# Mutating a nanobody against a DUF2577 domain-containing protein

The target is a DUF2577 domain-containing protein.

Target sequence: MSLIDLIKTVAVKAVEATNPVNVLFGTVVSESPLAIQIHQRLKLTEEFLVVTEQAEQANLKGGDKVILLRVQGGQQFVVLDKVVK

Starting nanobody, numbered sequentially along the chain: DVQLVESGGGLVQPGGSLRLSCAASGRTFSTRLMGWFRQAPGKEREFVVAISPKGSTIDAVSLEGRFTISRDNAKNTVYLQINSLRPEDTAVYYCASAPLRRINIDNMEATFDYWGQGTLVTVSS

Co-folded model of the target and the binder:
Amino acid sequence: MSLIDLIKTVAVKAVEATNPVNVLFGTVVSESPLAIQIHQRLKLTEEFLVVTEQAEQANLKGGDKVILLRVQGGQQFVVLDKVVK
Amino acid sequence: DVQLVESGGGLVQPGGSLRLSCAASGRTFSTRLMGWFRQAPGKEREFVVAISPKGSTIDAVSLEGRFTISRDNAKNTVYLQINSLRPEDTAVYYCASAPLRRINIDNMEATFDYWGQGTLVTVSS
Repeated sequence: MSLIDLIKTVAVKAVEATNPVNVLFGTVVSESPLAIQIHQRLKLTEEFLVVTEQAEQANLKGGDKVILLRVQGGQQFVVLDKVVK
Repeated sequence: DVQLVESGGGLVQPGGSLRLSCAASGRTFSTRLMGWFRQAPGKEREFVVAISPKGSTIDAVSLEGRFTISRDNAKNTVYLQINSLRPEDTAVYYCASAPLRRINIDNMEATFDYWGQGTLVTVSS
């Protein structure tokens, strides 16, 4: 690995450590209070979720798939909408 | 500067319950994410559950809701209630603390910067 390759690797890892905005998919596992599983290992609840008006109006049910945006820093996830396919 | 001391571990029978405590020192307890991890013999340390200052949780799905975290900000203490204990729950349980500004959902262990020494829970038949 060259010095330039090492510098590029460290730079990428430095950016990833900031937990940048990203698109995620989740599954609703509880409706009230809302809880969403964002991959097979973690369930997020309440203050970690920011529900849009459209997602609220979708009447999310257990098993529904949703699309989320991770807010930079990873402490909040915007629930954008139900995914129907 | 945060110091974490776990207590409440011990030998319990299958089907029983146990409440672990984690006493925290330091002025920042009330603003931090608090969590529990466990490490069974011969296995990697795994995330169990975390609780925000306001009481919202991040849960490990594989543990089927048998683990309930709570916090008492007046006592600077975090609790882990473990119900329906099984032999596979035998592990050292660690309390941990993290700032809220960066939560690494792909590696929860990397989120936490302060750790206790652990308390042993043994479940026997």

All structures and binding outcomes here come from computational prediction, and none has been measured.

## Design 1: S56G

Under S56G, the interface with the target is predicted to become stronger. In the starting binder, Ser56 of CDR2 hydrogen-bonds to the target's Glu46 and Glu47 and rests against Glu47 and Phe48, both in a helix. Gly56 keeps only a hydrogen bond from its backbone to Glu47, and the binder's Ser52 loses touch with Phe48.

Lost contacts do not explain a gain. Glycine takes up minimal space and allows backbone angles that other residues resist, so it may let CDR2 settle more comfortably. This design becomes the template, the sequence on which further mutations are made.

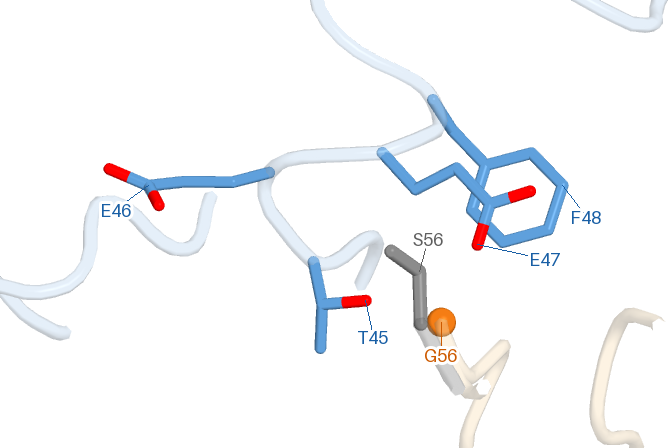
S56G near the target's Glu46, Glu47 and Phe48, with the old side chain in gray, the new one in orange and target residues in blue. Dashes in these pictures mark polar contacts in a single prediction; the text follows the consensus of the predictions, so the two can differ.

## Design 2: G56W

After G56W, the predicted affinity for the target is much lower. The template's Gly56 brings its backbone within hydrogen-bonding distance of the target's Glu47, but with tryptophan here the binder cannot be placed reliably, so there are no new contacts to read. A large indole ring plausibly has no room so close to the helix. The template keeps Gly56.

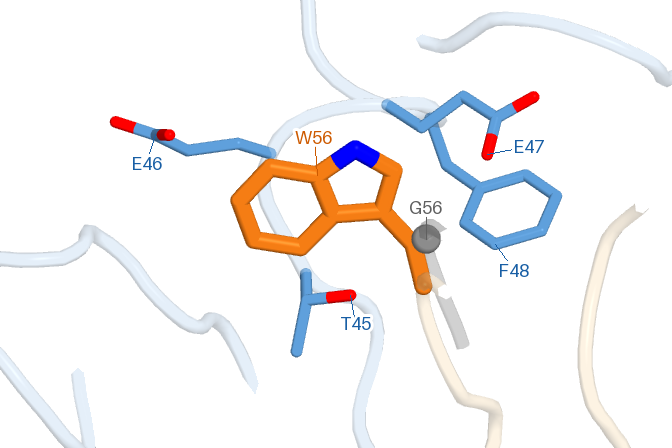
G56W with the target's Thr45, Glu46, Glu47 and Phe48.

## Design 3: R102H

R102H, applied to the template, is expected to yield an equivalent binder. Arg102 in CDR3 lies against the target's Thr18. The shorter histidine gives up that contact and only grazes Asn19 and Gly73, while the binder's Arg101 gains a backbone hydrogen bond to the target's Gln75. Either these changes offset each other or neither matters much. The mutation is not kept.

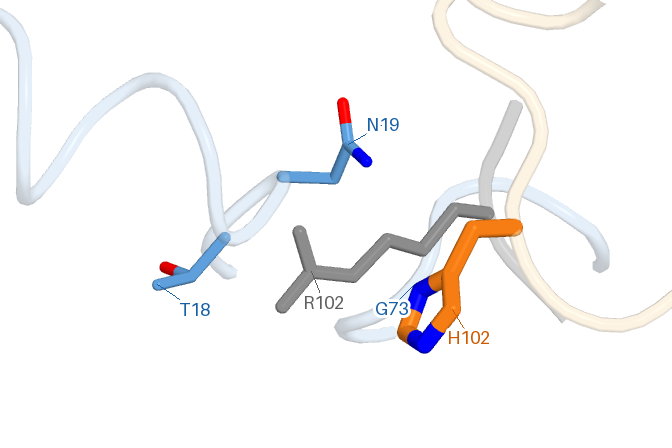
R102H with the target's Thr18, Asn19 and Gly73.

## Design 4: L100I

As far as predicted binding goes, L100I is neutral. Leu100 in CDR3 just brushes Gln75, in a loop of the target, and isoleucine does the same. Moving a branch on a hydrocarbon side chain probably matters little when it is not fitted against anything. The template is unchanged.

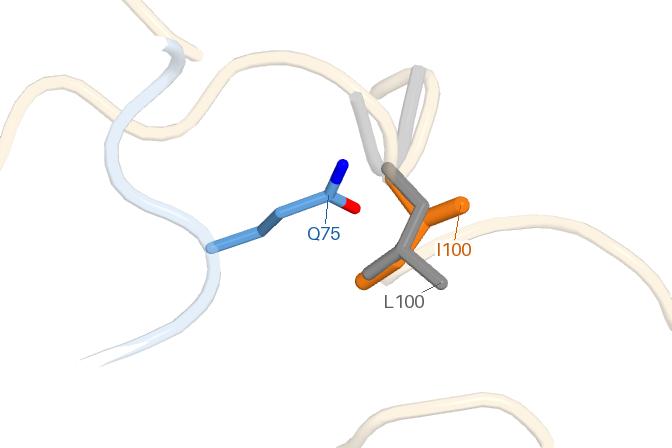
L100I beside the target's Gln75.

## Design 5: G55L and R101K

According to the structural model, G55L with R101K decreases binding to the target. Position 55 in CDR2 has only glancing contact with the target's Glu47, before and after. Likewise, Arg101 and Lys101 in CDR3 both skim Gly73 and Gln75.

The contacts leave the decline unexplained. Leucine may restrict a turn that favors glycine, or lysine may be a poor substitute for arginine's broad guanidinium group, but a paired change cannot tell us which. Both are dropped.

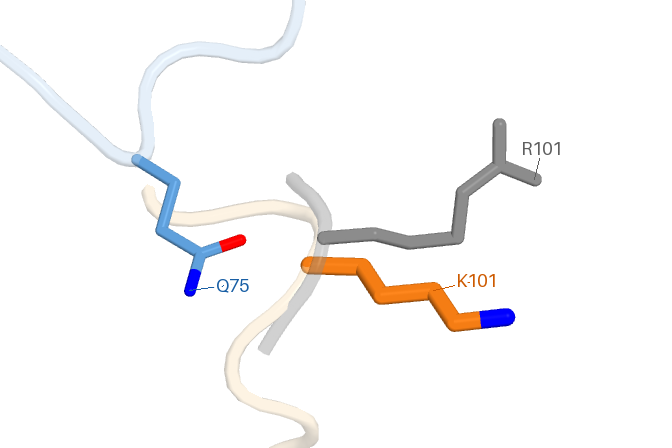
R101K beside the target's Gln75.

## Design 6: N104Q

Under N104Q, the modelled interface becomes neither stronger nor weaker. Asn104 in CDR3 sits at the fringe of the target's Asn19, as does the longer glutamine. Nearby, the binder's Ile103 gains a backbone hydrogen bond to Asn19, while its Asp106 loses a salt bridge to the target's Arg70. This looks like an even trade of polar contacts, and Asn104 stays.

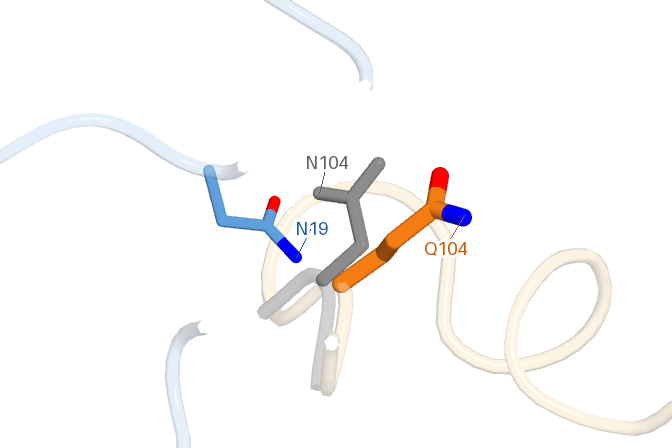
N104Q beside the target's Asn19.

## Design 7: R102L

After R102L, the computed affinity is about the same. Leucine preserves arginine's contact with the target's Thr18 and also leans on Gly73. Since arginine, histidine and leucine perform alike, neither positive charge nor extra hydrophobic contact seems valuable at this CDR3 position. The template stays as it is.

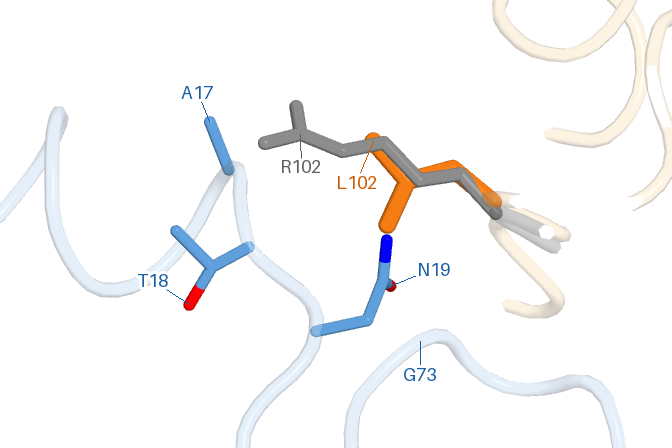
R102L with the target's Ala17, Thr18, Asn19 and Gly73.

## Design 8: G56R

G56R is predicted to yield a much looser binder of the target. Arginine might seem a natural partner for the target's Glu46 and Glu47, yet the close backbone approach of Gly56 gives way to a complex too uncertain to interpret. Tryptophan and arginine differ in chemistry but share bulk, which suggests that size or backbone freedom outweighs charge here. Gly56 is retained.

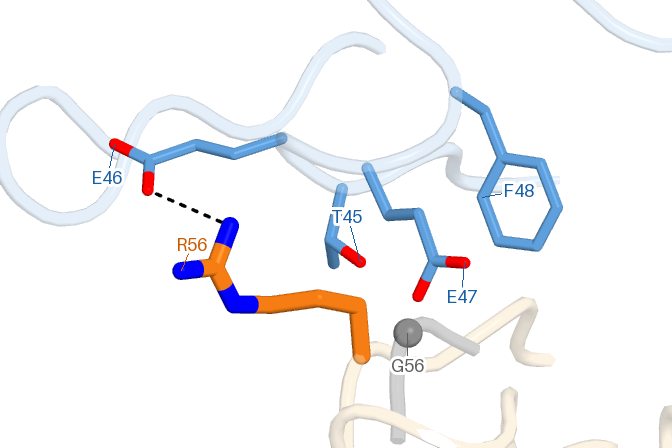
G56R with the target's Thr45, Glu46, Glu47 and Phe48.

## Design 9: L100Q and R102N

For binding the target, L100Q with R102N is predicted to be beneficial. Where Leu100 only brushed the target's Gln75, Gln100 hydrogen-bonds to it through the backbone, as does the binder's Arg101. Asn102 trades arginine's firm contact with Thr18 for light touches on Thr18, Asn19, Gly73 and Gln75. The binder's Ile105 now reaches the target's Gln40, while Lys54 comes away from Glu47 and Ile103 from Gln75.

Neutral amides may help CDR3 lie along these polar target loops, although this design alone cannot apportion the credit. Both mutations enter the template.

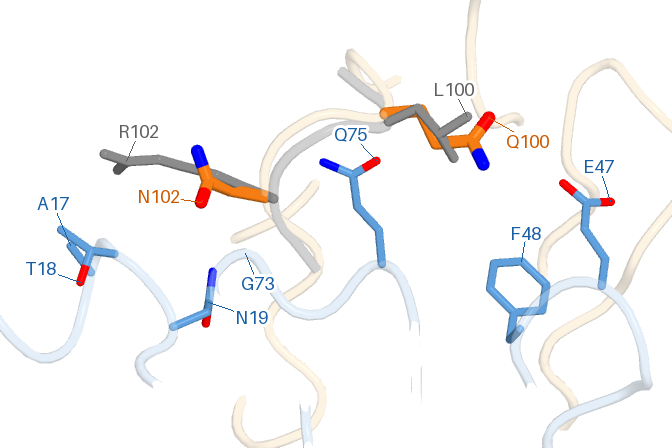
L100Q and R102N among target residues including Thr18, Asn19, Gly73 and Gln75.

## Design 10: R101L

In the structural model, R101L decreases binding. Arg101's backbone hydrogen bond to the target's Gln75 disappears, leaving leucine in faint contact with Gly73 and Gln75. Farther along CDR3, Ile105 and Asp106 both lose the target's Gln40, although Lys54 in CDR2 regains Glu47.

Leucine has the same backbone atoms as arginine, so the lost bond suggests that the side chain influences how the loop sits. The template keeps Arg101.

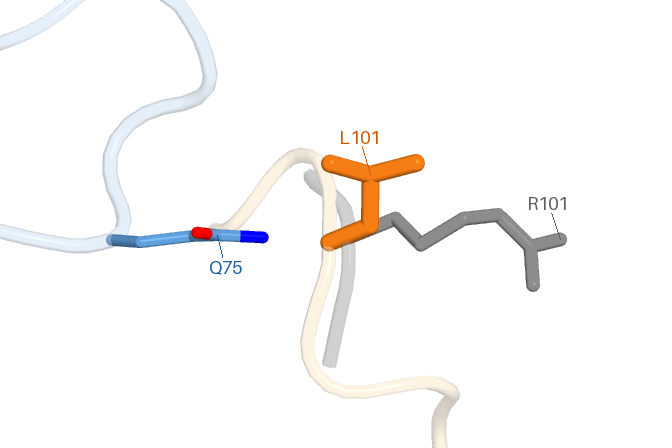
R101L beside the target's Gln75.

## Design 11: I58M and R101Q

Under I58M and R101Q together, the interface is expected to become weaker. Ile58 in CDR2 nestles against a hydrophobic patch formed by the target's Leu42, Leu44 and Phe48, whereas the unbranched methionine misses Leu42. Gln101 preserves the backbone hydrogen bond to Gln75. The binder's Ile105 and Asp106 exchange their Gln40 contacts for a backbone hydrogen bond and a salt bridge, respectively, with the target's Arg41.

Poorer coverage of the patch is a plausible cause, but the effect of Gln101 cannot be separated out. Neither mutation is carried forward.

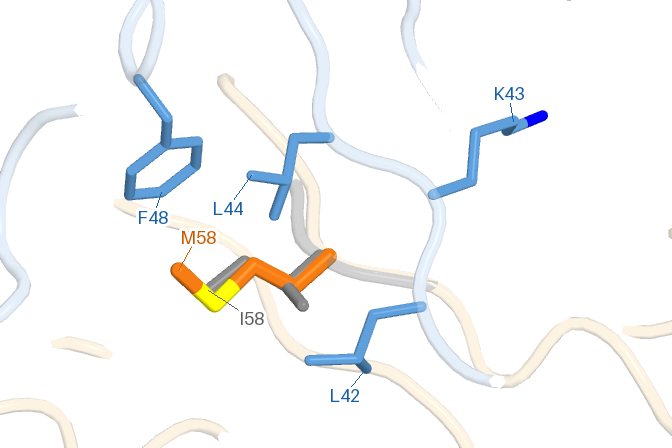
I58M with the target's Leu42, Lys43, Leu44 and Phe48.

## Design 12: N102R

After N102R, the predicted affinity is lower. Restoring arginine brings back contact with the target's Thr18, and the binder's Lys54 again meets Glu47, but Ile105 and Asp106 lose their hold on Gln40.

This reversal isolates part of design 9: with Gln100 present, Asn102 contributes. Because histidine and leucine brought no gain earlier, a small polar residue may be what helps, rather than simply the removal of arginine. Asn102 stays.

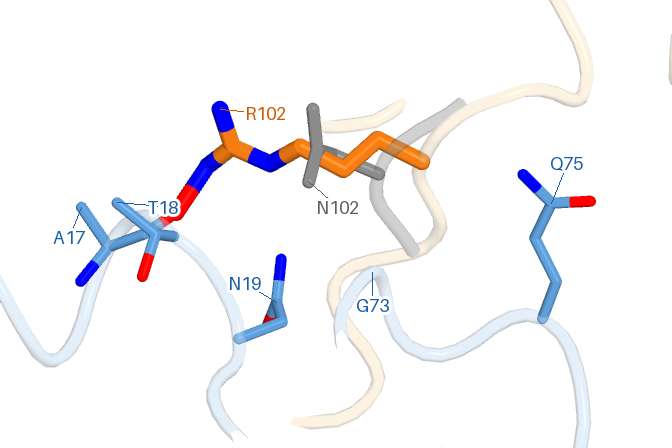
N102R with the target's Thr18, Asn19, Gly73 and Gln75.

## Design 13: N104D

N104D is modelled to yield a binder equivalent to the template. Aspartate has nearly the shape of asparagine and stays just as loosely associated with the target's Asn19, while the binder's Asn102 gains a hydrogen bond to that residue. Position 104 appears peripheral enough to accept either added length or negative charge. The mutation is not adopted.

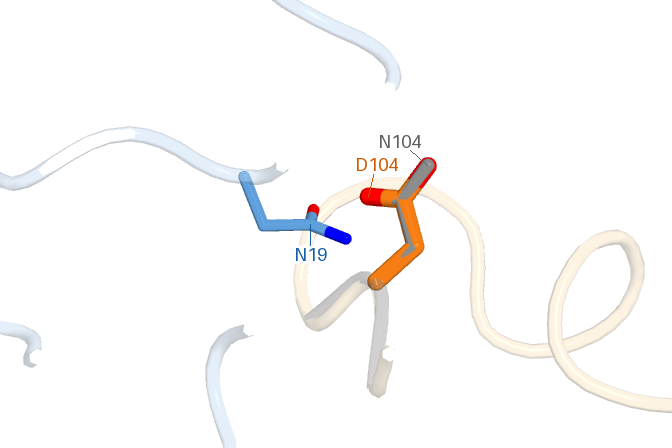
N104D beside the target's Asn19.

## Design 14: I58A

As far as predicted binding goes, I58A is strongly detrimental. Alanine still touches the target's Phe48 but cannot reach Leu42 or Leu44. The binder's Ser52 picks up contact with Phe48, while CDR3 loses Arg101's bond to Gln75 and the contacts of Ile105 and Asp106 with Gln40.

This single mutation exposes the importance of Ile58. Its bulk probably buries the hydrophobic patch and steadies the whole binder, which would account for effects in another loop. Ile58 remains.

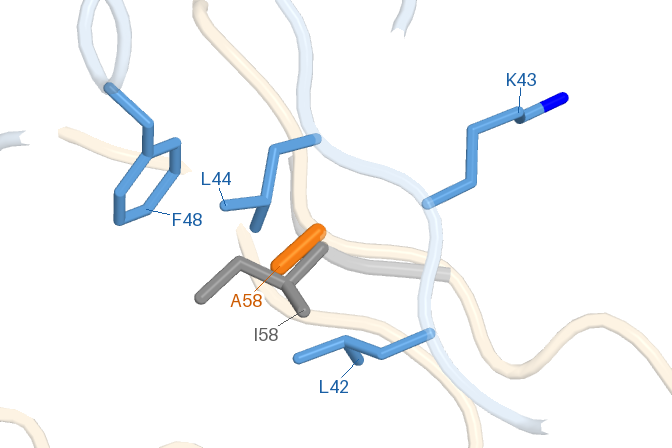
I58A with the target's Leu42, Lys43, Leu44 and Phe48.

## Design 15: D59Y and N104T

According to the model, D59Y with N104T sharply decreases binding. Asp59 in CDR2 lies against Lys43 on a target strand, and their backbones share a hydrogen bond. Tyrosine keeps the bond but loses the close packing, along with a negative charge beside lysine. Thr104 gains a hydrogen bond to the target's Asn19, yet the binder's Ile105 and Asp106 lose Gln40, and the salt bridge from Asp106 to Arg70 breaks.

The tolerance of position 104 so far casts suspicion on Tyr59, but threonine's branched side chain could also disturb CDR3. Both mutations are discarded.

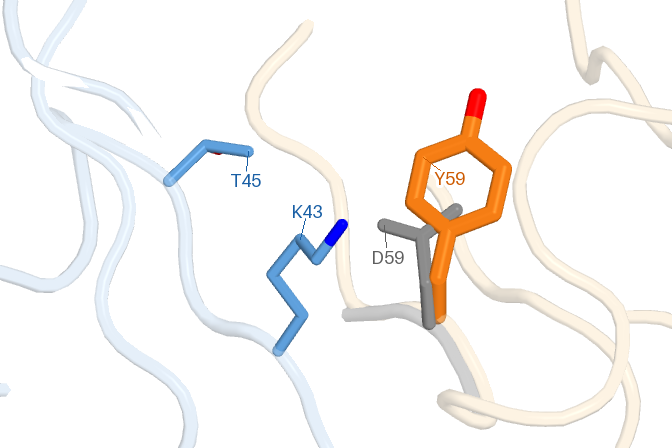
D59Y with the target's Lys43 and Thr45.

## Design 16: I105V

Under I105V, the interface is predicted to become stronger. Ile105 in CDR3 contacts the target's Ile38, Leu42 and Phe77, all on strands, as well as the polar Gln40. Valine, one carbon smaller, keeps the hydrophobic partners and releases Gln40.

It may fit this recess with less crowding, though the contacts alone do not establish that. Evidently the Gln40 contact at this position is dispensable, despite its loss in several weaker designs. Val105 joins the template.

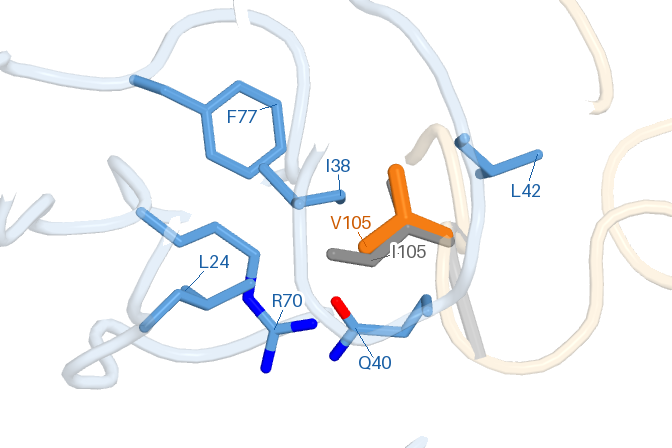
I105V with target residues including Ile38, Gln40, Leu42 and Phe77.

## The resulting nanobody

The best design overall combines S56G, L100Q, R102N and I105V. It is predicted to bind far better than the starting nanobody, with moderate confidence in the modelled interface.

Final sequence: DVQLVESGGGLVQPGGSLRLSCAASGRTFSTRLMGWFRQAPGKEREFVVAISPKGGTIDAVSLEGRFTISRDNAKNTVYLQINSLRPEDTAVYYCASAPQRNINVDNMEATFDYWGQGTLVTVSS

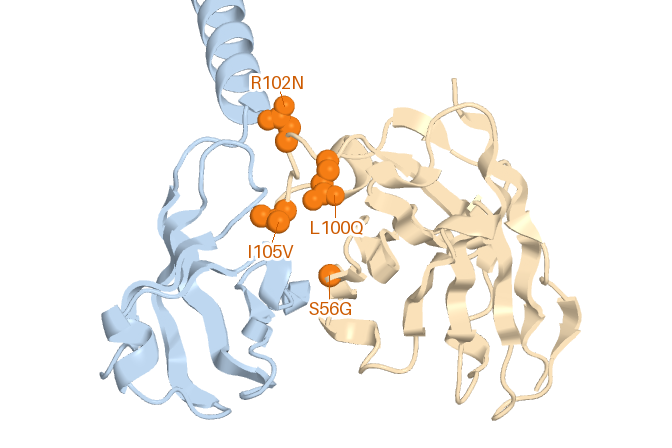
The final complex, with the target in pale blue, the binder in pale orange and the side chains that differ from the start as orange spheres.

## What this target wants from a binder

The predictions favor well-fitted hydrophobic side chains around the target's Leu42. The binder's Ile58 covers Leu42, Leu44 and Phe48, while Val105 meets Ile38, Leu42 and Phe77. Phe47, Val61 and Met108 of the binder also surround Leu42, though none was varied. Backbone hydrogen bonds align the partners, joining binder residues 57, 59, 61 and 103 to the target's Thr45, Lys43, Arg41 and Gly73, respectively.

Beside the target's Glu47, the models prefer glycine at binder position 56. In CDR3 they favor polar residues, with Gln100 and Asn102 together and Arg101 retained, while Asp106 engages the target's Gln40 and Arg70. Position 104 accepts asparagine, glutamine or aspartate.

The changes most clearly disfavored are bulk at position 56, alanine at 58 and leucine at 101, along with a return to arginine at 102. Gly55 and Asp59 are also prudent to keep, although their replacements were tested only alongside other mutations.